# Mutating a nanobody against a YorD domain-containing protein

The target is the bacteriophage SP-beta YorD domain-containing protein from Bacillus cereus.

Target sequence: MRIYILVRDDIVVAYSEDIYLDGSIEMYIEEIPNDLIDGYYKLINGEIVIDEILKEEILNSQKPPVLDEPKPNEVDVLKQQNAFLTKQVAELNLSNKVLAQQQASLLKILAEKGIL

Starting nanobody, numbered sequentially along the chain: QVQLQESGGGLVQAGGSLRLSCAVSGITISDYEMYWYRQAPGKQRELVAIIDIDGITKYADSAKGRFTISRDNTKNTVYLQMDNLKPEDTAVYYCNALRGYIQYWGQGTQVTVSS

All structures and effects on binding here are computed, and none has been tested experimentally.

## L98V and Y101K

Q: If I introduce L98V and Y101K in CDR3, does predicted binding go down?

A: Yes, it drops sharply. Originally, L98 rests on target V13 and Y101 lies against target R8, D9 and I11, but the mutant has no reliable pose. Valine may fall short, or lysine may repel R8.

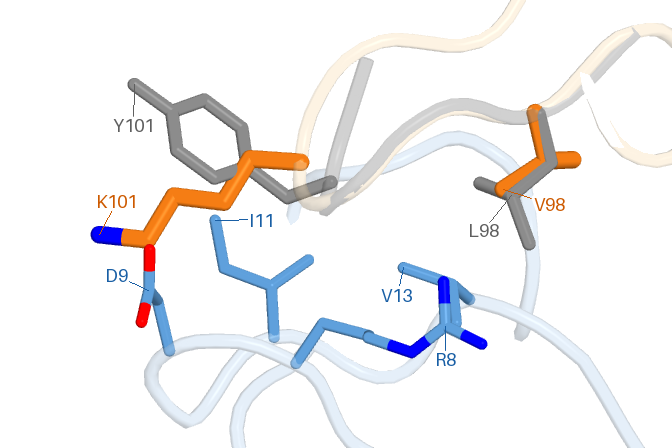
L98V and Y101K overlaid on the earlier pose near target R8, D9, I11 and V13, with old side chains gray, new ones orange and target residues blue. Throughout, dashed lines are the polar contacts of just the one model drawn; only those that persist from model to model count as bonds in the text.

## L98Y

Q: What's the verdict on L98Y alone?

A: Unfavourable, with much weaker predicted binding. The model no longer places the nanobody confidently. A rigid ring probably fits poorly where leucine meets target V13.

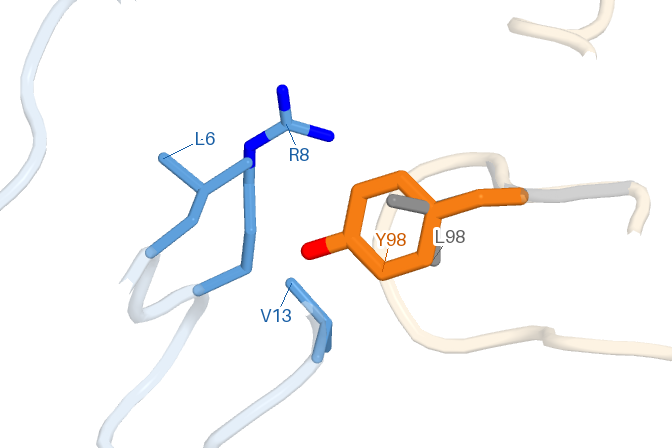
L98Y overlaid on the earlier pose, with target L6, R8 and V13.

## Q103E

Q: Does Q103E in CDR3 compromise recognition of the target?

A: Yes, predicted recognition suffers badly. Q103 hydrogen-bonds to the backbone of target I37, while the mutant finds no dependable pose. Glutamate cannot donate that bond, and its charge may repel target D38.

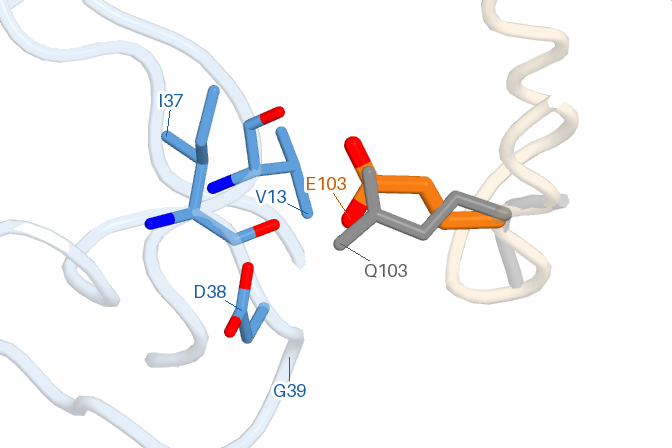
Q103E overlaid on the earlier pose, with target I37, D38 and G39.

## I56T

Q: Does I56T in CDR2 leave binding intact?

A: Yes, predicted binding is essentially untouched, although the pose shifts. Neither side chain touches the target consistently, which may explain the indifference. I keep the starting design.

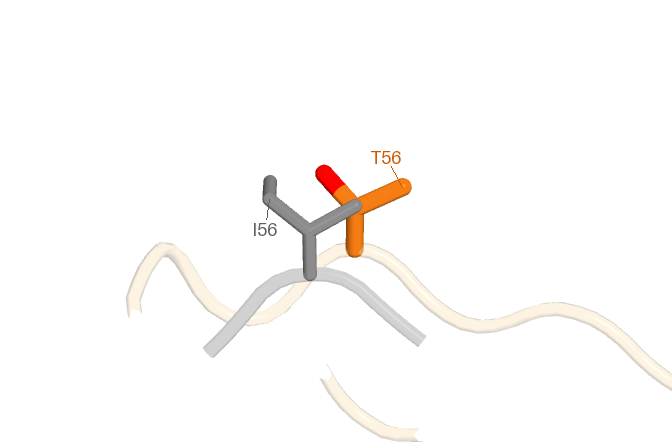
I56T, with no target residue close enough to draw.

## N96Y

Q: If I introduce N96Y in CDR3, does predicted binding go down?

A: No, it goes up. Asparagine makes no lasting contact, whereas tyrosine reaches the backbone of target V13 with a hydrogen bond. Binder Y37 also gains packing on target Y15 and a bond to its backbone, and binder Y32 bonds to target E91. The longer side chain seems to anchor the nanobody on this strand. This becomes the best design so far.

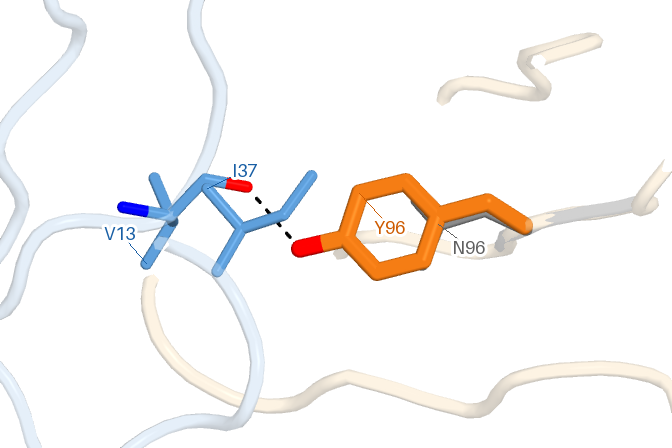
N96Y beside target V13 and I37, with the old binder overlaid on the new pose.

## I27M and Y101W

Q: What's the verdict on I27M in CDR1 with Y101W in CDR3?

A: Unfavourable, with weaker predicted binding. I27 only grazes target E91, and methionine makes no stable contact. Tryptophan packs on and hydrogen-bonds to target D9 but gives up tyrosine's packing on target R8, I11 and A90. Binder E33 also loses its salt bridge to R8. The larger ring may disturb this patch, though I27M could contribute.

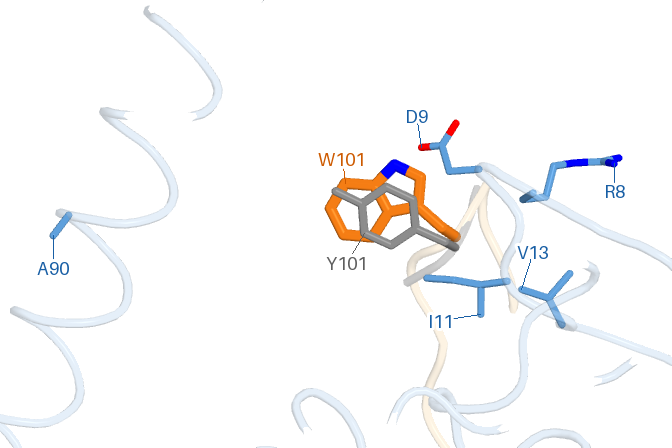
Y101W with target R8, D9, I11, V13 and A90.

## E33D and K58F

Q: Do E33D in CDR1 and K58F in CDR2 compromise recognition?

A: Yes, predicted recognition is severely compromised, with no trustworthy pose. E33 normally pairs with target R8, while K58 packs on target I19, bonds to the Y20 backbone and pairs with D22. Aspartate may be too short, and phenylalanine cannot form lysine's polar interactions. Either could be responsible.

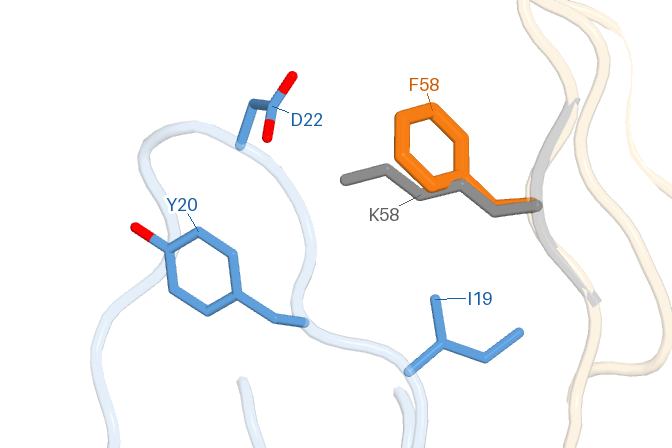
K58F overlaid on the earlier pose, with target I19, Y20 and D22.

## Y101I and Q103N

Q: Do Y101I and Q103N in CDR3 leave binding intact?

A: Yes, and they improve predicted binding. Isoleucine keeps the packing on target R8, D9 and I11 and exchanges A90 for V13, a plausible match for a branched hydrophobic side chain. Q103, by now bonded to target G39 and K87, gives way to an asparagine that bonds to the target I37 backbone.

Binder Q39 gains a hydrogen bond to target N34 and binder Y96 settles against target I37, while binder R45 loses its salt bridge to target D38. I can't divide the credit, and both mutations join N96Y in the best design so far.

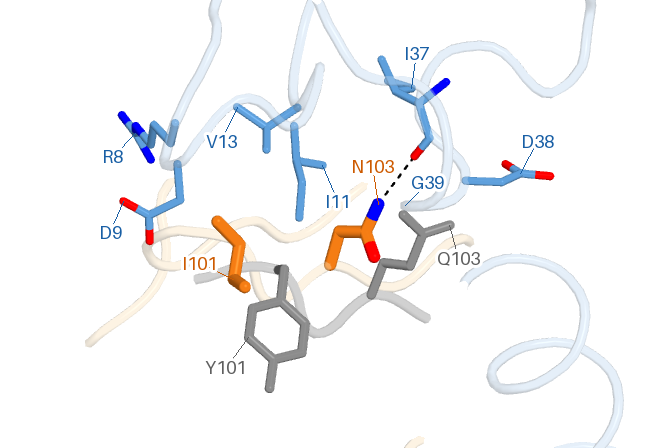
Y101I and Q103N with target R8, D9, I11, V13 and I37.

## G100Y

Q: If I introduce G100Y in CDR3, does predicted binding go down?

A: No, it rises. Glycine offers only a backbone hydrogen bond to target R8. Tyrosine keeps it, packs against target R8, D9 and L94, and hydrogen-bonds to D9. Binder R99 also settles on L94. The ring apparently fills unused space, and G100Y joins the best design so far.

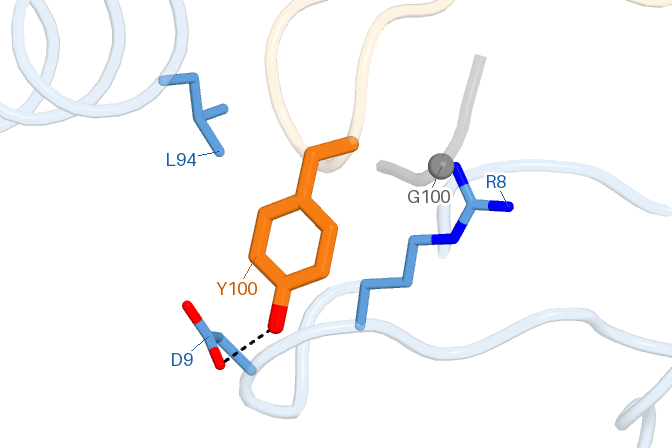
G100Y with target R8, D9 and L94.

## E33Y

Q: What's the verdict on E33Y in CDR1?

A: Unfavourable: predicted binding weakens. The salt bridge to target R8 disappears, tyrosine finds no steady partner, and binder Y100 loses its backbone bond to R8. This arginine seems to need an acid opposite it.

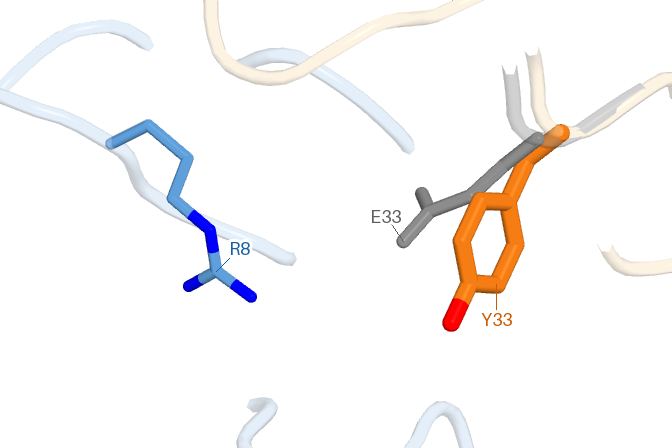
E33Y with target R8.

## L98F

Q: Does L98F in CDR3 compromise recognition?

A: Yes, predicted recognition deteriorates greatly, and no convincing pose remains. Phenylalanine is hydrophobic like leucine and lacks tyrosine's hydroxyl, so the trouble with rings beside target V13 is probably size or shape.

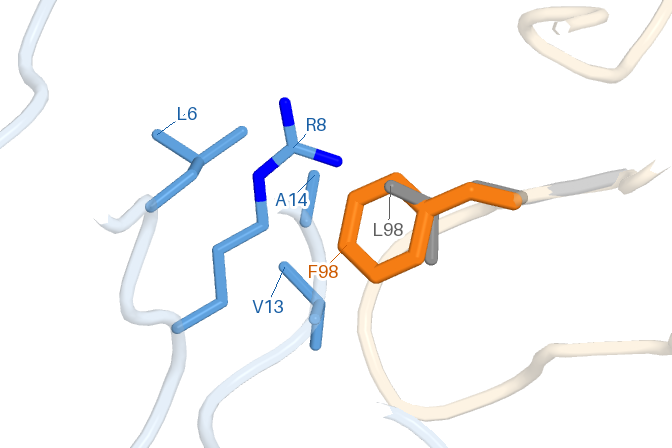
L98F overlaid on the earlier pose, with target L6, R8, V13 and A14.

## Y35D and Y59I

Q: Do Y35D in CDR1 and Y59I in CDR2 leave binding intact?

A: No, they greatly impair predicted binding. Y35 packs on target A14 and Y59 just brushes target I19, but the mutant cannot be placed with confidence. Putting a charge against a nonpolar spot is a plausible cause, though Y59I may matter too.

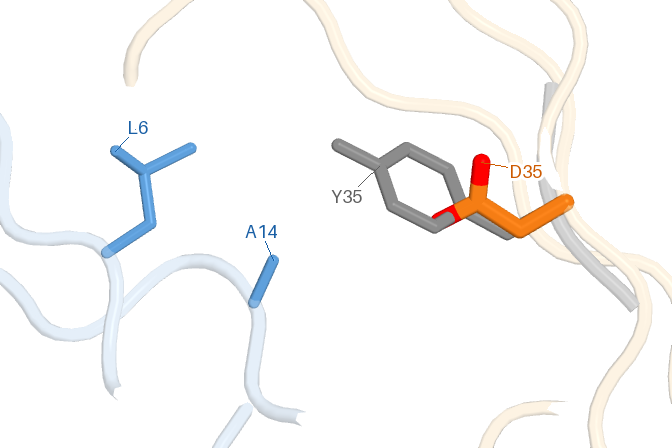
Y35D overlaid on the earlier pose, with target L6 and A14.

## Y35S and Y59A

Q: If I introduce Y35S and Y59A instead, does predicted binding go down?

A: Yes, it falls steeply. Serine loses the packing on target A14, while alanine still brushes target I19. Binder Q44 also loses contact with target E31. Serine is uncharged, so losing the Y35 ring may be the shared problem, although position 59 changes in both mutants.

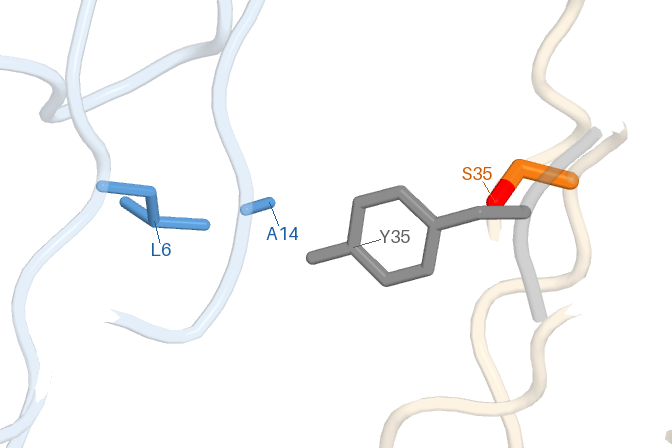
Y35S with target L6 and A14.

## Y100W

Q: What's the verdict on Y100W in CDR3?

A: Neutral. Predicted binding is about the same. Tryptophan preserves the packing and hydrogen bonds with target R8 and D9 but leaves target L94, suggesting that the R8 and D9 contacts matter more. I keep tyrosine.

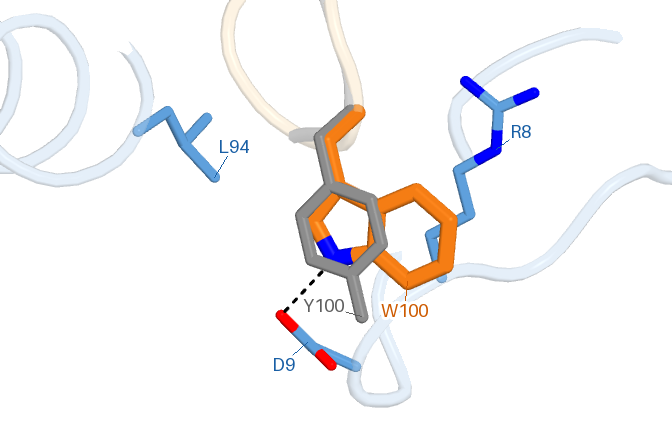
Y100W with target R8, D9 and L94.

## R99K

Q: Does R99K in CDR3 compromise recognition?

A: No, predicted recognition is essentially unaffected. Arginine lies against target L94 and S95 and hydrogen-bonds to S95, whereas lysine makes no persistent contact. Those helix contacts appear to add little. R99 stays.

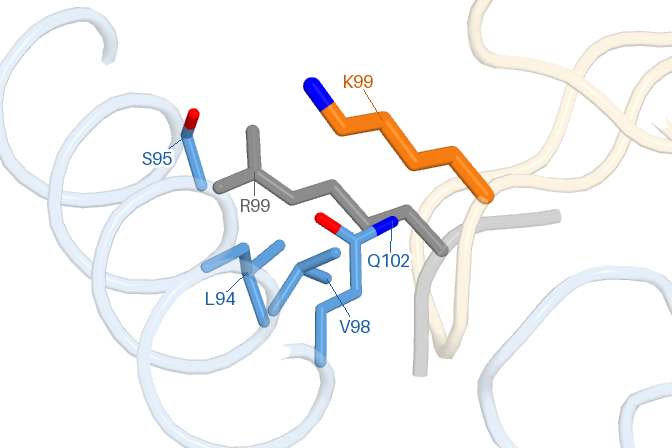
R99K with target L94, S95 and V98.

## R99L and N103P

Q: Do R99L and N103P in CDR3 leave binding intact?

A: No, they impair predicted binding. Leucine trades target L94 and S95 for target V98. Proline packs on target D38 and G39 but loses asparagine's bond to the I37 backbone. Since R99's contacts seem dispensable, I suspect proline's rigidity, though neither mutation is tried alone.

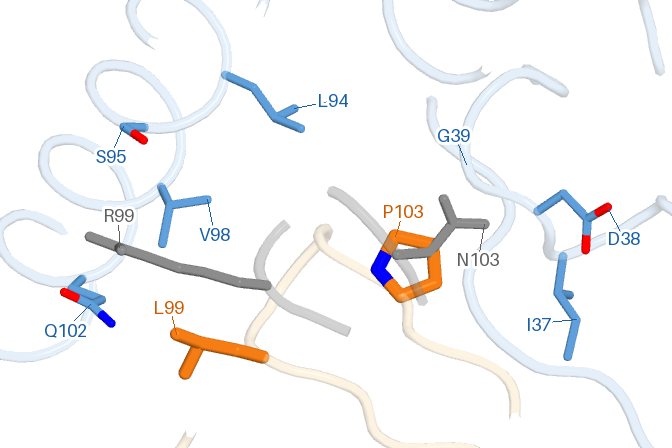
R99L and N103P with target I37, D38, G39, L94, S95 and V98.

## R99N and N103S

Q: If I introduce R99N and N103S, does predicted binding go down?

A: No, it holds roughly steady. N99 loses the contacts with the target helix, S103 only skims target I37, and binder Y100 loses its backbone bond to target R8. The contacts don't explain why this costs so little. The hydrogen bond at 103 looks optional, pointing to charge as the earlier problem with glutamate. I carry neither mutation forward.

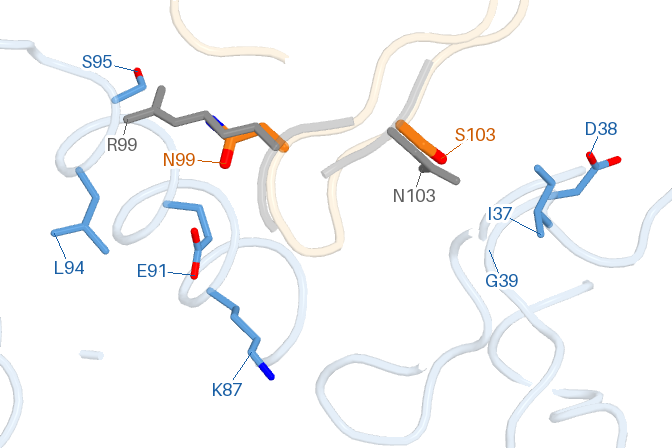
R99N and N103S with target I37, L94 and S95.

## Y96N

Q: What's the verdict on Y96N, restoring the original CDR3 residue?

A: Unfavourable, with far weaker predicted binding. Asparagine loses tyrosine's bond to the target V13 backbone and its packing on target I37. Binder Y37 also lets go of target Y15. This mirrors N96Y and supports an anchoring role for Y96, which stays.

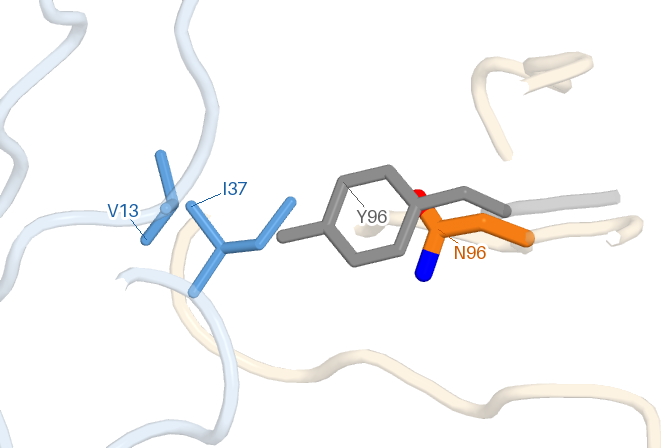
Y96N with target V13 and I37.

## The resulting design

The best design overall carries N96Y, G100Y, Y101I and Q103N. Its predicted binding is far better than the starting nanobody's, and the modelled interface is moderately confident.

Final sequence: QVQLQESGGGLVQAGGSLRLSCAVSGITISDYEMYWYRQAPGKQRELVAIIDIDGITKYADSAKGRFTISRDNTKNTVYLQMDNLKPEDTAVYYCYALRYIINYWGQGTQVTVSS

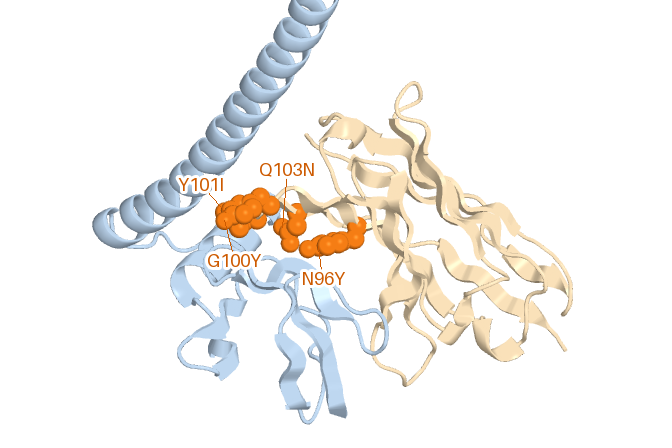
The whole final complex, with the target pale blue, the binder pale orange and the mutated side chains as orange spheres.

## What this target wants

The predictions favor a binder that covers the target's strand around V13 to Y15 and the nearby R8 and D9. That means tyrosine at binder position 96 to reach the V13 backbone, leucine at 98 against V13, tyrosine or tryptophan at 100 over R8 and D9, and glutamate at 33 to pair with R8.

Evidence from paired mutations is less certain, but favors isoleucine at binder position 101, a small neutral polar residue at 103, and keeping Y35 against target A14 and K58 opposite target D22. Binder framework residues Y37, Q44, L47 and W105 also line the modelled interface, though none is mutated here. Binder positions 56 and 99 tolerate some change.

The predictions argue against aromatic rings at binder position 98, glutamate at 103, and giving up Y96 or the acid at 33. More tentatively, they disfavor lysine or tryptophan at 101, proline at 103 and small residues at 35.